The target is cytidine deaminase from bacteria, and the sequence shown may be one domain of it.

Target sequence: MNSPPRPDLDQLLAAARSVRRPLTLPRDCFAGKVGAALVTAEGDLFTGVNLDLACGIGFCAEHSAVAEMLKTHQTRVVAVAAVGRRGVLPPCGRCRELLIQIDPANANAEVLVAPGQTVPLGELLPRHWYPSEADAEA

Starting nanobody, numbered sequentially along the chain: EVQLQASGGGLVQPGGSLRLSCAASGITSSDFLVSWYRQAPGKQREVVATINPDGGTAYQDSVEGRFTISRDMAKNTVYLQMNSLKPEDTAVYFCNALRPRRATLNYWGQGTQVTVSS

Predicted starting complex, target first:
Amino acid sequence: MNSPPRPDLDQLLAAARSVRRPLTLPRDCFAGKVGAALVTAEGDLFTGVNLDLACGIGFCAEHSAVAEMLKTHQTRVVAVAAVGRRGVLPPCGRCRELLIQIDPANANAEVLVAPGQTVPLGELLPRHWYPSEADAEA
Amino acid sequence: EVQLQASGGGLVQPGGSLRLSCAASGITSSDFLVSWYRQAPGKQREVVATINPDGGTAYQDSVEGRFTISRDMAKNTVYLQMNSLKPEDTAVYFCNALRPRRATLNYWGQGTQVTVSS
């Protein structure tokens, strides 16, 4: 069987960049200053943009990409990238937490932290507060 | 059968222009993330420009302002207009079409050579 290869890191980054289209909203609020993309274990690609409003209202681009993925009931992410104005943007702590909580296997997701450089999500959440499944059952 | 046919390459002087075409058959290219990649001898393949199904575009920093990616839905073709060409743009250029929500649908065209020299 000769299936096409799954999206590689360059395609992931290109997808994230292609949705980064800053939109000015009223009262100097913004959407889309950050674009994100993720690839699932099934090989599907989802994208998202951030929202930045007053009063702490908003979400990271990774949040909206995950929300799109969850509409298909997929939870396993194998790679994720985000881009801002200056290029690759590692996920903030809330996005790291989001990814690990939707599926423990996402500890193995490759997170793009710099051009051509990935780190497993689990290494970005050292001494995590949420017990592993093995620890919880012990 | 899905085919992406890249064409429009050639030899051009520095400062010149070329337009590359990626003609798709067997798919509707507007459903796909379509990217132009290039590979120079002895170097890794790199993404140059991308157009997504919503019409959003992205460019590598070194070509932004000089290259423009666009789509002609009637011809099912994606173009890369390359202006102000430099010797460092010399490479084989490839098009790729990836359907985001079915990324097993990931197709590559054959390359077209672009050479920029005096």

Every structure here, and every change in binding, is a computed prediction; none has been measured.

## Round 1: p.Ser35Asp, p.Gly56Ala, p.Thr57Asn

With p.Ser35Asp in CDR1 and p.Gly56Ala and p.Thr57Asn in CDR2, the nanobody is a far poorer predicted binder than the start, which remains the current lead. In the lead, all three residues make only slight contact: Ser35 with the target's Ala14, Gly56 with its Ser18 and Arg21, Thr57 with its Arg17 and Ser18. The edited version has no reliably predicted placement. One possible reason is that Asp35 brings a charge towards nonpolar Ala14, but the three edits cannot be separated.

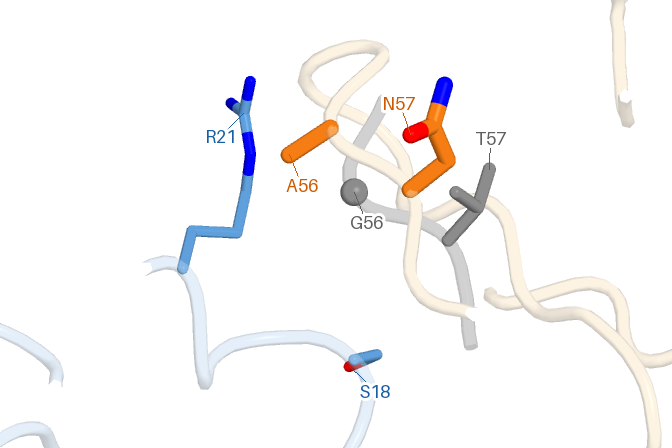
Close-up of p.Gly56Ala and p.Thr57Asn with the target's Ser18 and Arg21; the old side chains are gray, the new ones orange and the target's residues blue. In every panel, a dashed line is a polar contact in that particular model; some don't hold up in repeat predictions, and the text doesn't count them.

## Round 2: p.Pro100Leu

The edit p.Pro100Leu, in CDR3, brings a plain predicted gain and becomes the current lead. Pro100 packs against the target's Leu45 and shares a backbone-to-backbone hydrogen bond with it. Leu100 keeps both contacts, so the list of contacts alone does not show the benefit. A likely reason is that leucine offers a larger nonpolar side chain to a nonpolar partner.

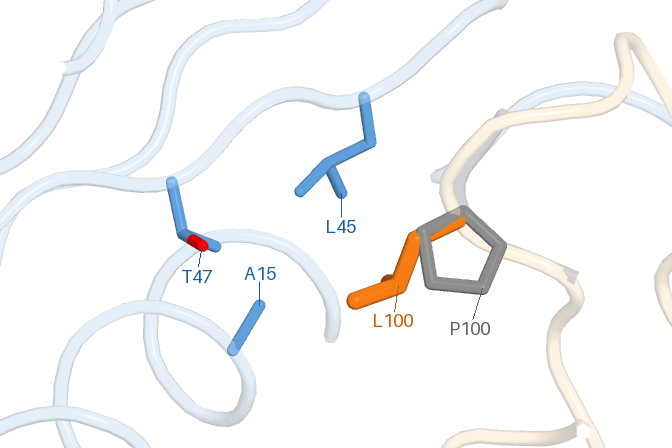
Close-up of p.Pro100Leu with the target's Ala15, Leu45 and Thr47.

## Round 3: p.Leu33Ile, p.Asn52His, p.Asn106Leu

Combining p.Leu33Ile (CDR1), p.Asn52His (CDR2) and p.Asn106Leu (CDR3) gives a large predicted loss, and the current lead stays. The nanobody also sits differently on the target. Residue 33 moves its packing from the target's Ala15 to Ser18. Asn52 had hydrogen-bonded to Ser18, including its backbone, whereas His52 packs on Arg21. Asn106 had hydrogen-bonded to Gln11, whereas Leu106 only packs on Gln11 and Leu45. The loss of these polar pairings probably contributes, though no single edit can be blamed.

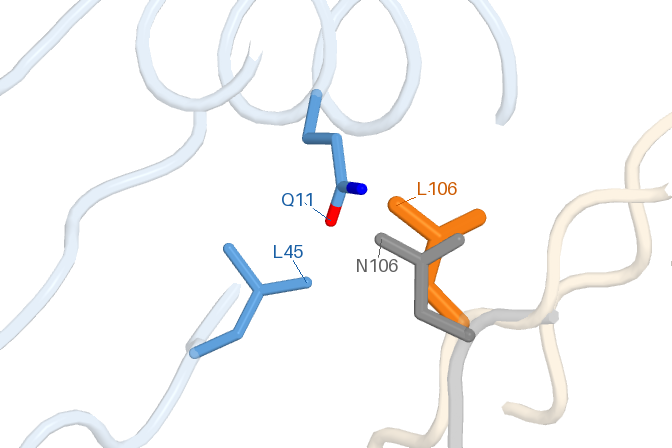
Close-up of p.Asn106Leu with the target's Gln11 and Leu45, the old binder laid onto the new pose.

## Round 4: p.Asn52Tyr, p.Gly56Ala, p.Ala58Asp

These three CDR2 edits, p.Asn52Tyr, p.Gly56Ala and p.Ala58Asp, are predicted to make binding far weaker, so the current lead is kept. In that lead, Asn52 hydrogen-bonds to the target's Ser18, Ala58 packs on Arg17, and Gly56 lies near Ser18 and Arg21. The prediction finds no dependable position for the edited nanobody. Tyrosine is much bulkier than asparagine and may not fit beside Ser18. Asp58 carries a charge opposite to Arg17's, yet that does not rescue the set.

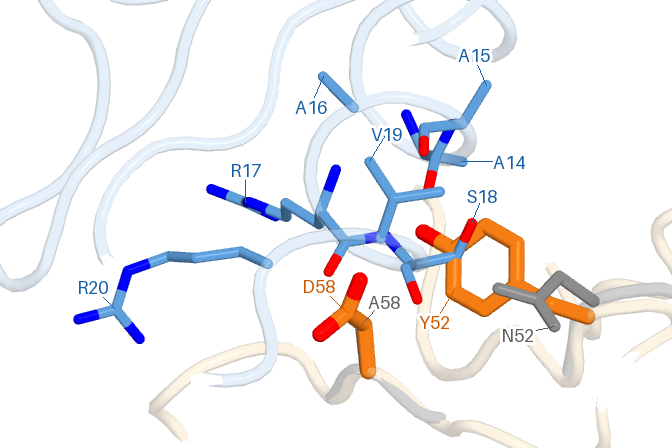
Close-up of p.Asn52Tyr and p.Ala58Asp, the variant laid onto the earlier design's pose, with target residues including Ala14, Arg17 and Ser18.

## Round 5: p.Ala103Val

On its own, the CDR3 edit p.Ala103Val reduces predicted binding, and the current lead is unchanged. Ala103 lightly touches the target's Gly43 and Asp44; Val103 lightly touches only Asp44. Elsewhere, Leu33 gains packing on Ser18, Tyr37 gains packing on Gln11, and Asp54 gains a salt bridge with Arg21. Against that, Leu100 loses its backbone hydrogen bond with Leu45, and Arg101 loses both its packing on Phe46 and its salt bridge with Glu68. The losses in CDR3 plausibly outweigh the gains.

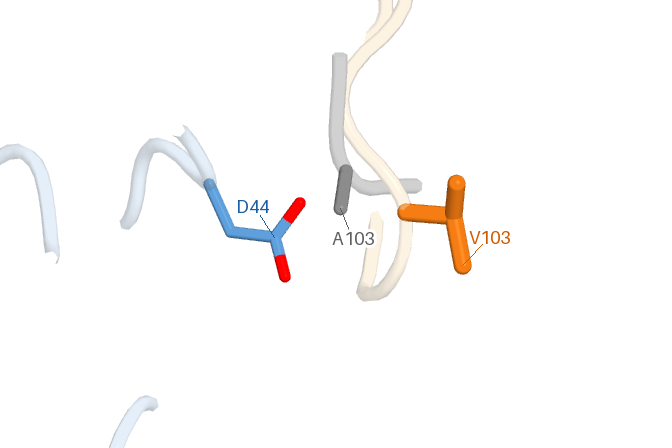
Close-up of p.Ala103Val with the target's Asp44, the old binder laid onto the new pose.

## Round 6: p.Asn52Met, p.Ala103Pro, p.Asn106Gly

With p.Asn52Met in CDR2 and p.Ala103Pro and p.Asn106Gly in CDR3, the modelled interface deteriorates severely; the current lead holds. Asn52 and Asn106 hydrogen-bond to the target's Ser18 and Gln11, while Ala103 makes slight contact with Gly43 and Asp44. No trustworthy placement emerges after the edits. Methionine and glycine have no side chain suited to replacing those hydrogen bonds, which may explain part of the loss.

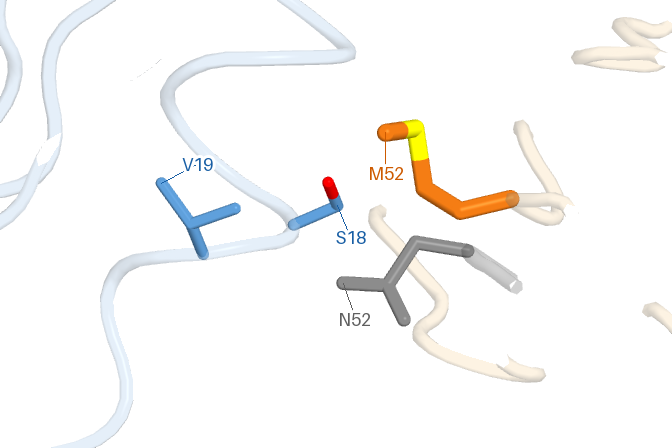
Close-up of p.Asn52Met with the target's Ser18 and Val19.

## Round 7: p.Thr57Leu, p.Leu98Met, p.Arg101Trp

The set p.Thr57Leu (CDR2), p.Leu98Met and p.Arg101Trp (both CDR3) is a far poorer predicted binder than the current lead, which is retained. Residue 57 still only grazes the target's Ser18. Met98 keeps the packing on Pro7 and adds Gln11 and Leu45. Trp101 packs on Phe46 and Glu68 but cannot keep arginine's salt bridge with Glu68. Thr50 and Thr104 also gain contacts, with Ser18 and Gly43. The lost charge pairing may matter, but the contacts do not fully explain so large a drop.

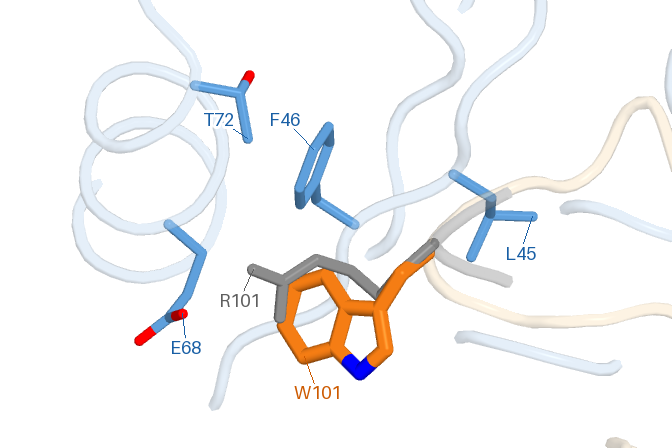
Close-up of p.Arg101Trp with the target's Leu45, Phe46, Glu68 and Thr72.

## Round 8: p.Asp31Asn, p.Arg102Asn, p.Ala103Val

Together, p.Asp31Asn in CDR1 and p.Arg102Asn and p.Ala103Val in CDR3 yield a large predicted gain, and the triple edit becomes the current lead. Residue 31 has no steady target contact before or after. Arg102 merely brushes the target's Asp44, whereas Asn102 uses its backbone to hydrogen-bond with Gly43 and Asp44. Val103 now packs on Pro5, Arg6, Pro7, Gly43 and Leu45, and its backbone pairs with Gly43. Val47 gains packing on Asp10 and Ala14, and Tyr59 a backbone hydrogen bond to Arg17; Arg101 loses its salt bridge with Glu68. Valine's nonpolar side chain probably suits the prolines and Leu45, but round 5 shows that this edit does not help by itself.

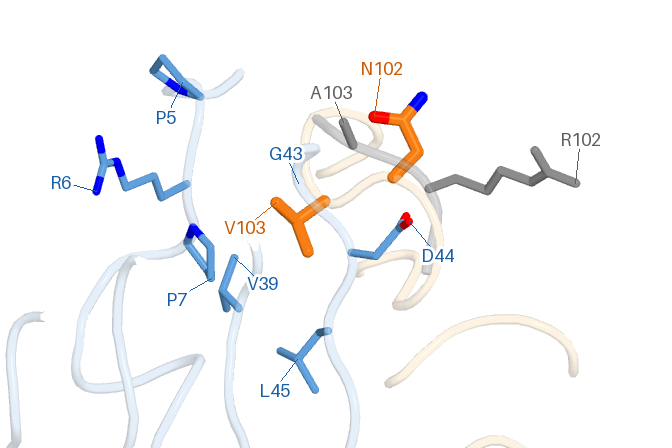
Close-up of p.Ala103Val and p.Arg102Asn, the old binder laid onto the new pose, with target residues including Pro5, Pro7, Gly43 and Leu45.

## Round 9: p.Leu33Ile, p.Thr50Tyr, p.Asn96Trp

Introducing p.Leu33Ile (CDR1), p.Thr50Tyr (CDR2) and p.Asn96Trp (CDR3) is predicted to weaken binding greatly, and the current lead stands. There, Leu33 packs on the target's Ala15, Thr50 lies lightly against Ala14 and Ser18, and Asn96 hydrogen-bonds to Gln11. The edited nanobody cannot be placed with confidence. Two large aromatic side chains may crowd the surface, though the edits are not tested apart here.

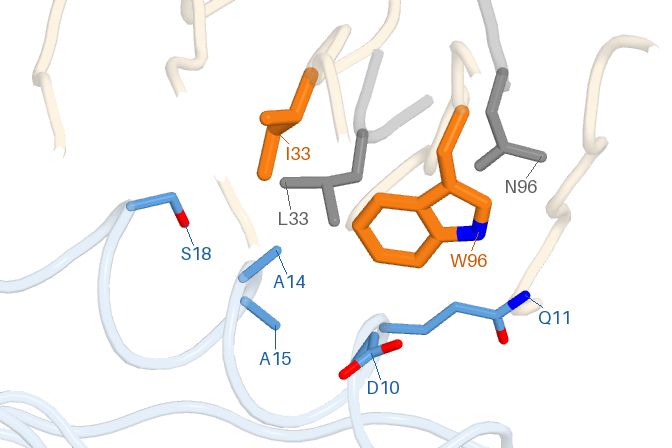
Close-up of p.Leu33Ile and p.Asn96Trp with the target's Asp10, Gln11, Ala14, Ala15 and Ser18.

## Round 10: p.Leu33Ile

Made alone, the CDR1 edit p.Leu33Ile is a predicted loss, plain in size, and is not carried forward. Ile33 still packs on the target's Ala15, as Leu33 does. However, Val47 loses its packing on Asp10, and Tyr59 its backbone hydrogen bond to Arg17. Both side chains are nonpolar, so shape rather than polarity is the likelier issue.

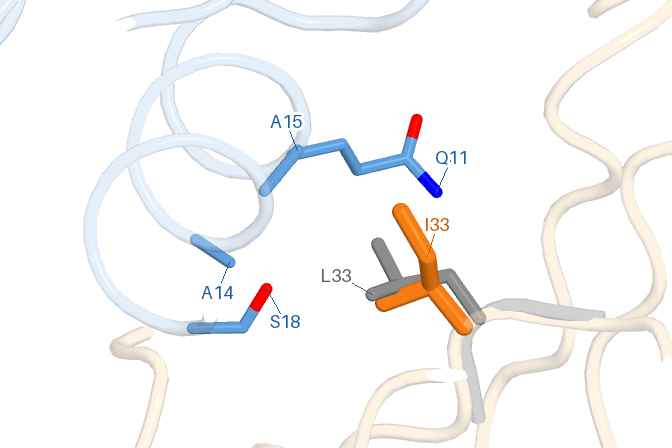
Close-up of p.Leu33Ile with the target's Gln11, Ala14, Ala15 and Ser18.

## Round 11: p.Leu33Trp, p.Thr57Asp, p.Asn102Leu

For p.Leu33Trp (CDR1), p.Thr57Asp (CDR2) and p.Asn102Leu (CDR3) combined, predicted binding is sharply reduced and the current lead remains. In it, Leu33 packs on the target's Ala15, Thr57 skims Arg17, Ser18 and Arg21, and the backbone of Asn102 hydrogen-bonds with Gly43 and Asp44. The model gives no credible placement for the new version. Tryptophan may be too large beside Ala15, but the other two edits could share the blame.

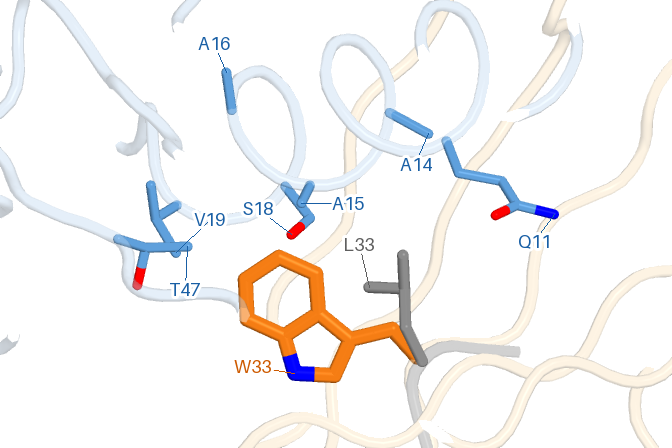
Close-up of p.Leu33Trp with target residues including Gln11, Ala14, Ala15 and Ser18.

## Round 12: p.Leu98Gly, p.Asn102Ser, p.Asn106Leu

Three CDR3 edits, p.Leu98Gly, p.Asn102Ser and p.Asn106Leu, produce a far weaker predicted binder, leaving the current lead in place. Leu98 packs on the target's Pro7, Asn102 makes backbone hydrogen bonds with Gly43 and Asp44, and Asn106 hydrogen-bonds to Gln11. After the edits, the binding position is no longer predicted reliably. Glycine removes a nonpolar side chain and leucine a polar one, so both losses may count.

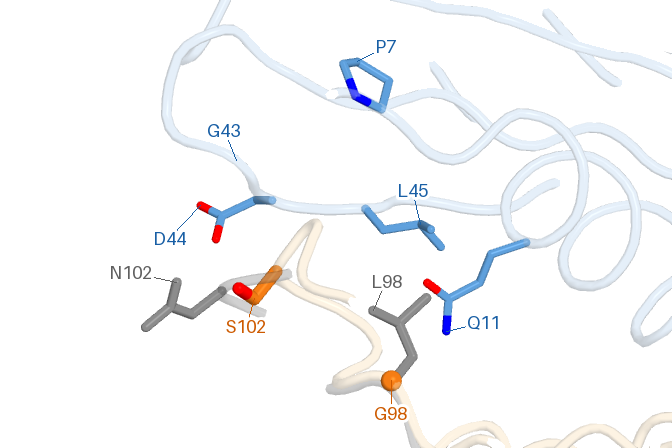
Close-up of p.Asn102Ser and p.Leu98Gly with the target's Pro7, Gln11, Gly43, Asp44 and Leu45.

## Round 13: p.Ser29Leu, p.Thr57Ile, p.Leu105Glu

The trio p.Ser29Leu (CDR1), p.Thr57Ile (CDR2) and p.Leu105Glu (CDR3) improves predicted binding plainly and becomes the current lead. Residues 29 and 105 make no steady target contact before or after. Residue 57 only grazes the target: threonine reaches Arg17, Ser18 and Arg21, isoleucine just the last two. The contacts do not explain the gain, nor show which edit provides it.

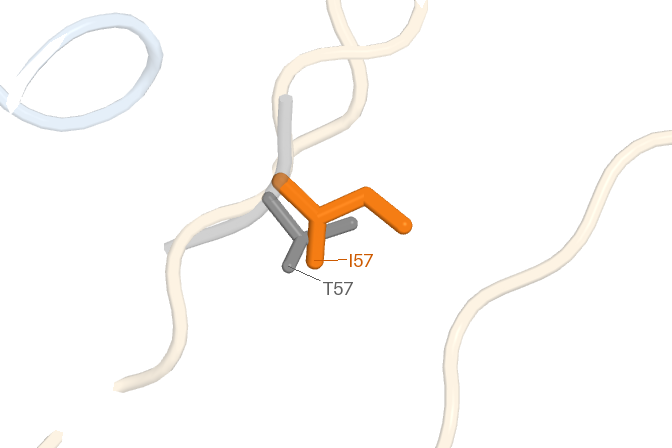
Close-up of p.Thr57Ile, with no target residue close enough to be drawn.

## Round 14: p.Asn106Arg

The single CDR3 edit p.Asn106Arg causes a large predicted loss, and the current lead is kept. Arg106 retains the hydrogen bond to the target's Gln11 and adds a salt bridge with Asp8, while Leu98 gains packing on Gln11. Yet the framework residue Arg45 loses its salt bridge with Asp10. Perhaps a second positive charge disturbs the pairing of Arg45 with this acidic patch; a new salt bridge is not automatically a net gain.

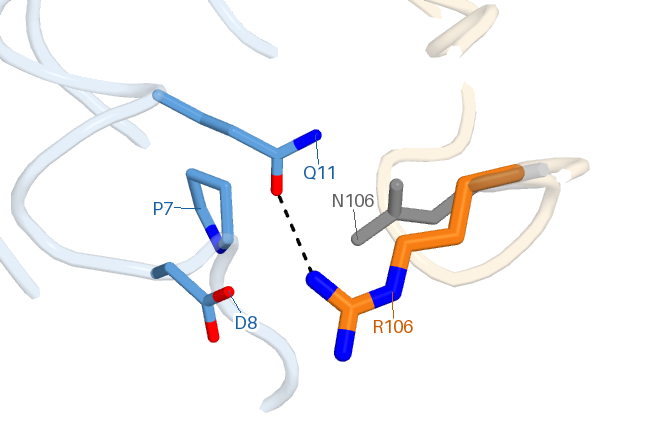
Close-up of p.Asn106Arg with the target's Pro7, Asp8 and Gln11.

## Round 15: p.Tyr59Thr

With the CDR2 edit p.Tyr59Thr, predicted binding is essentially unchanged, and the current lead keeps Tyr59. The backbone of Tyr59 hydrogen-bonds to the target's Arg17; Thr59 has no steady target contact. That hydrogen bond therefore seems to add little in this setting.

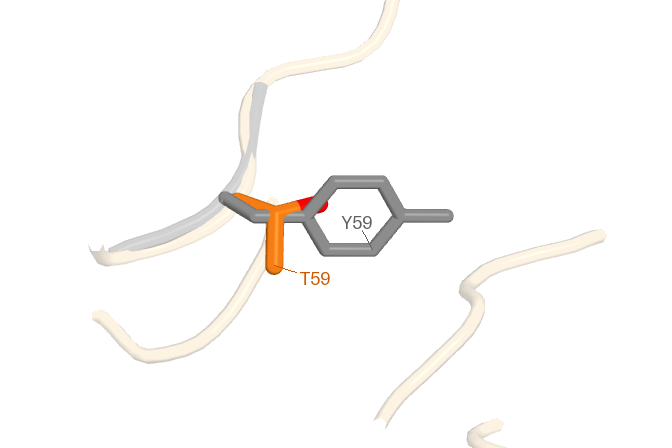
Close-up of p.Tyr59Thr, with no target residue close enough to be drawn.

## Round 16: p.Ile57Thr, p.Asn102Arg, p.Val103Ala

Returning three positions to their starting residues, with p.Ile57Thr in CDR2 and p.Asn102Arg and p.Val103Ala in CDR3, makes a far poorer predicted binder; the current lead is not replaced. Residue 57 still makes slight contact, and residue 102 still only brushes the target's Gly43 and Asp44. Ala103 keeps the backbone hydrogen bond with Gly43, but its packing shrinks to Pro7 alone. Arg101 regains its salt bridge with Glu68 and loses packing on Asp44. The smaller nonpolar surface at residue 103 is a plausible cause, not an isolated one.

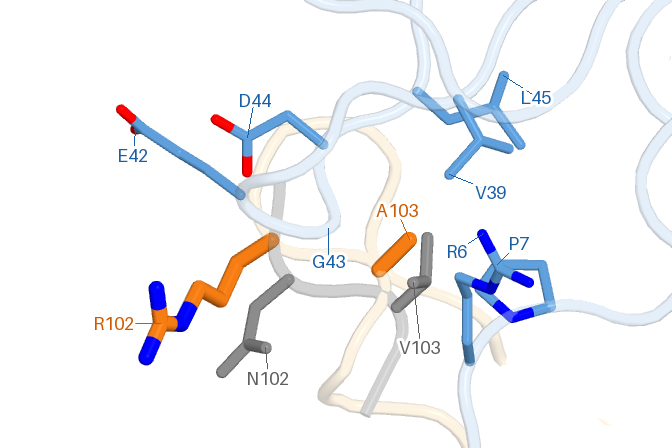
Close-up of p.Val103Ala and p.Asn102Arg with target residues including Arg6, Pro7, Gly43, Asp44 and Leu45.

## The overall best

The best design is the lead from round 13, with a large predicted improvement over the start. It carries p.Ser29Leu, p.Asp31Asn, p.Thr57Ile, p.Pro100Leu, p.Arg102Asn, p.Ala103Val and p.Leu105Glu.

Final nanobody: EVQLQASGGGLVQPGGSLRLSCAASGITLSNFLVSWYRQAPGKQREVVATINPDGGIAYQDSVEGRFTISRDMAKNTVYLQMNSLKPEDTAVYFCNALRLRNVTENYWGQGTQVTVSS

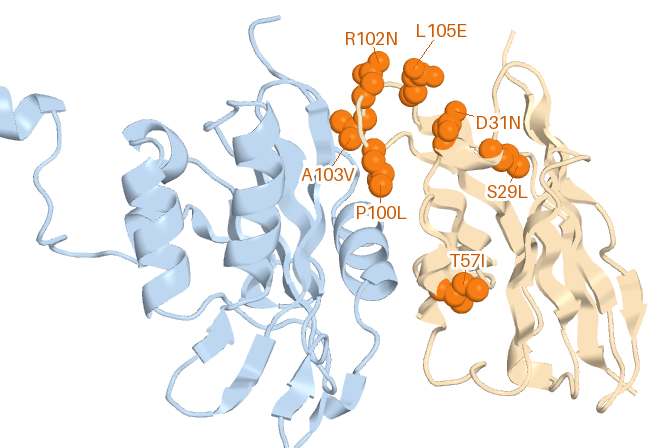
The whole final complex, with the target pale blue, the binder pale orange and the side chains that differ from the start shown as orange spheres.

## What this target wants from a binder

The predictions favor a nonpolar CDR3 against the target's Pro5, Pro7 and Leu45. Leucine at 100 is supported by a test on its own. Valine at 103 is favored alongside Asn102, but not alone in the earlier lead. Leu98 covers Pro7, and both sets that replace it fare badly.

At 33, the predictions favor leucine against Ala15: isoleucine alone is poorer, and tryptophan fails within a set. Small polar side chains suit the hydrogen-bonding positions. Asn52 serves Ser18, and histidine, tyrosine and methionine all appear there only in losing sets. Asn106 serves Gln11; arginine is clearly unfavorable by itself, while leucine and glycine fail in company. Asn96 also serves Gln11, but its only replacement, tryptophan, comes with other edits.

Arg45 offers a positive charge to the target's Asp8 and Asp10, a pairing worth protecting. Arg101 packs on Asp44 and Phe46, and its salt bridge with Glu68 looks dispensable, since the best design lacks it. Position 59 tolerates change.

What to avoid, as far as these predictions go, is bulk beside Ala15 and Ser18, loss of the polar side chains facing Ser18 and Gln11, and extra positive charge at 106.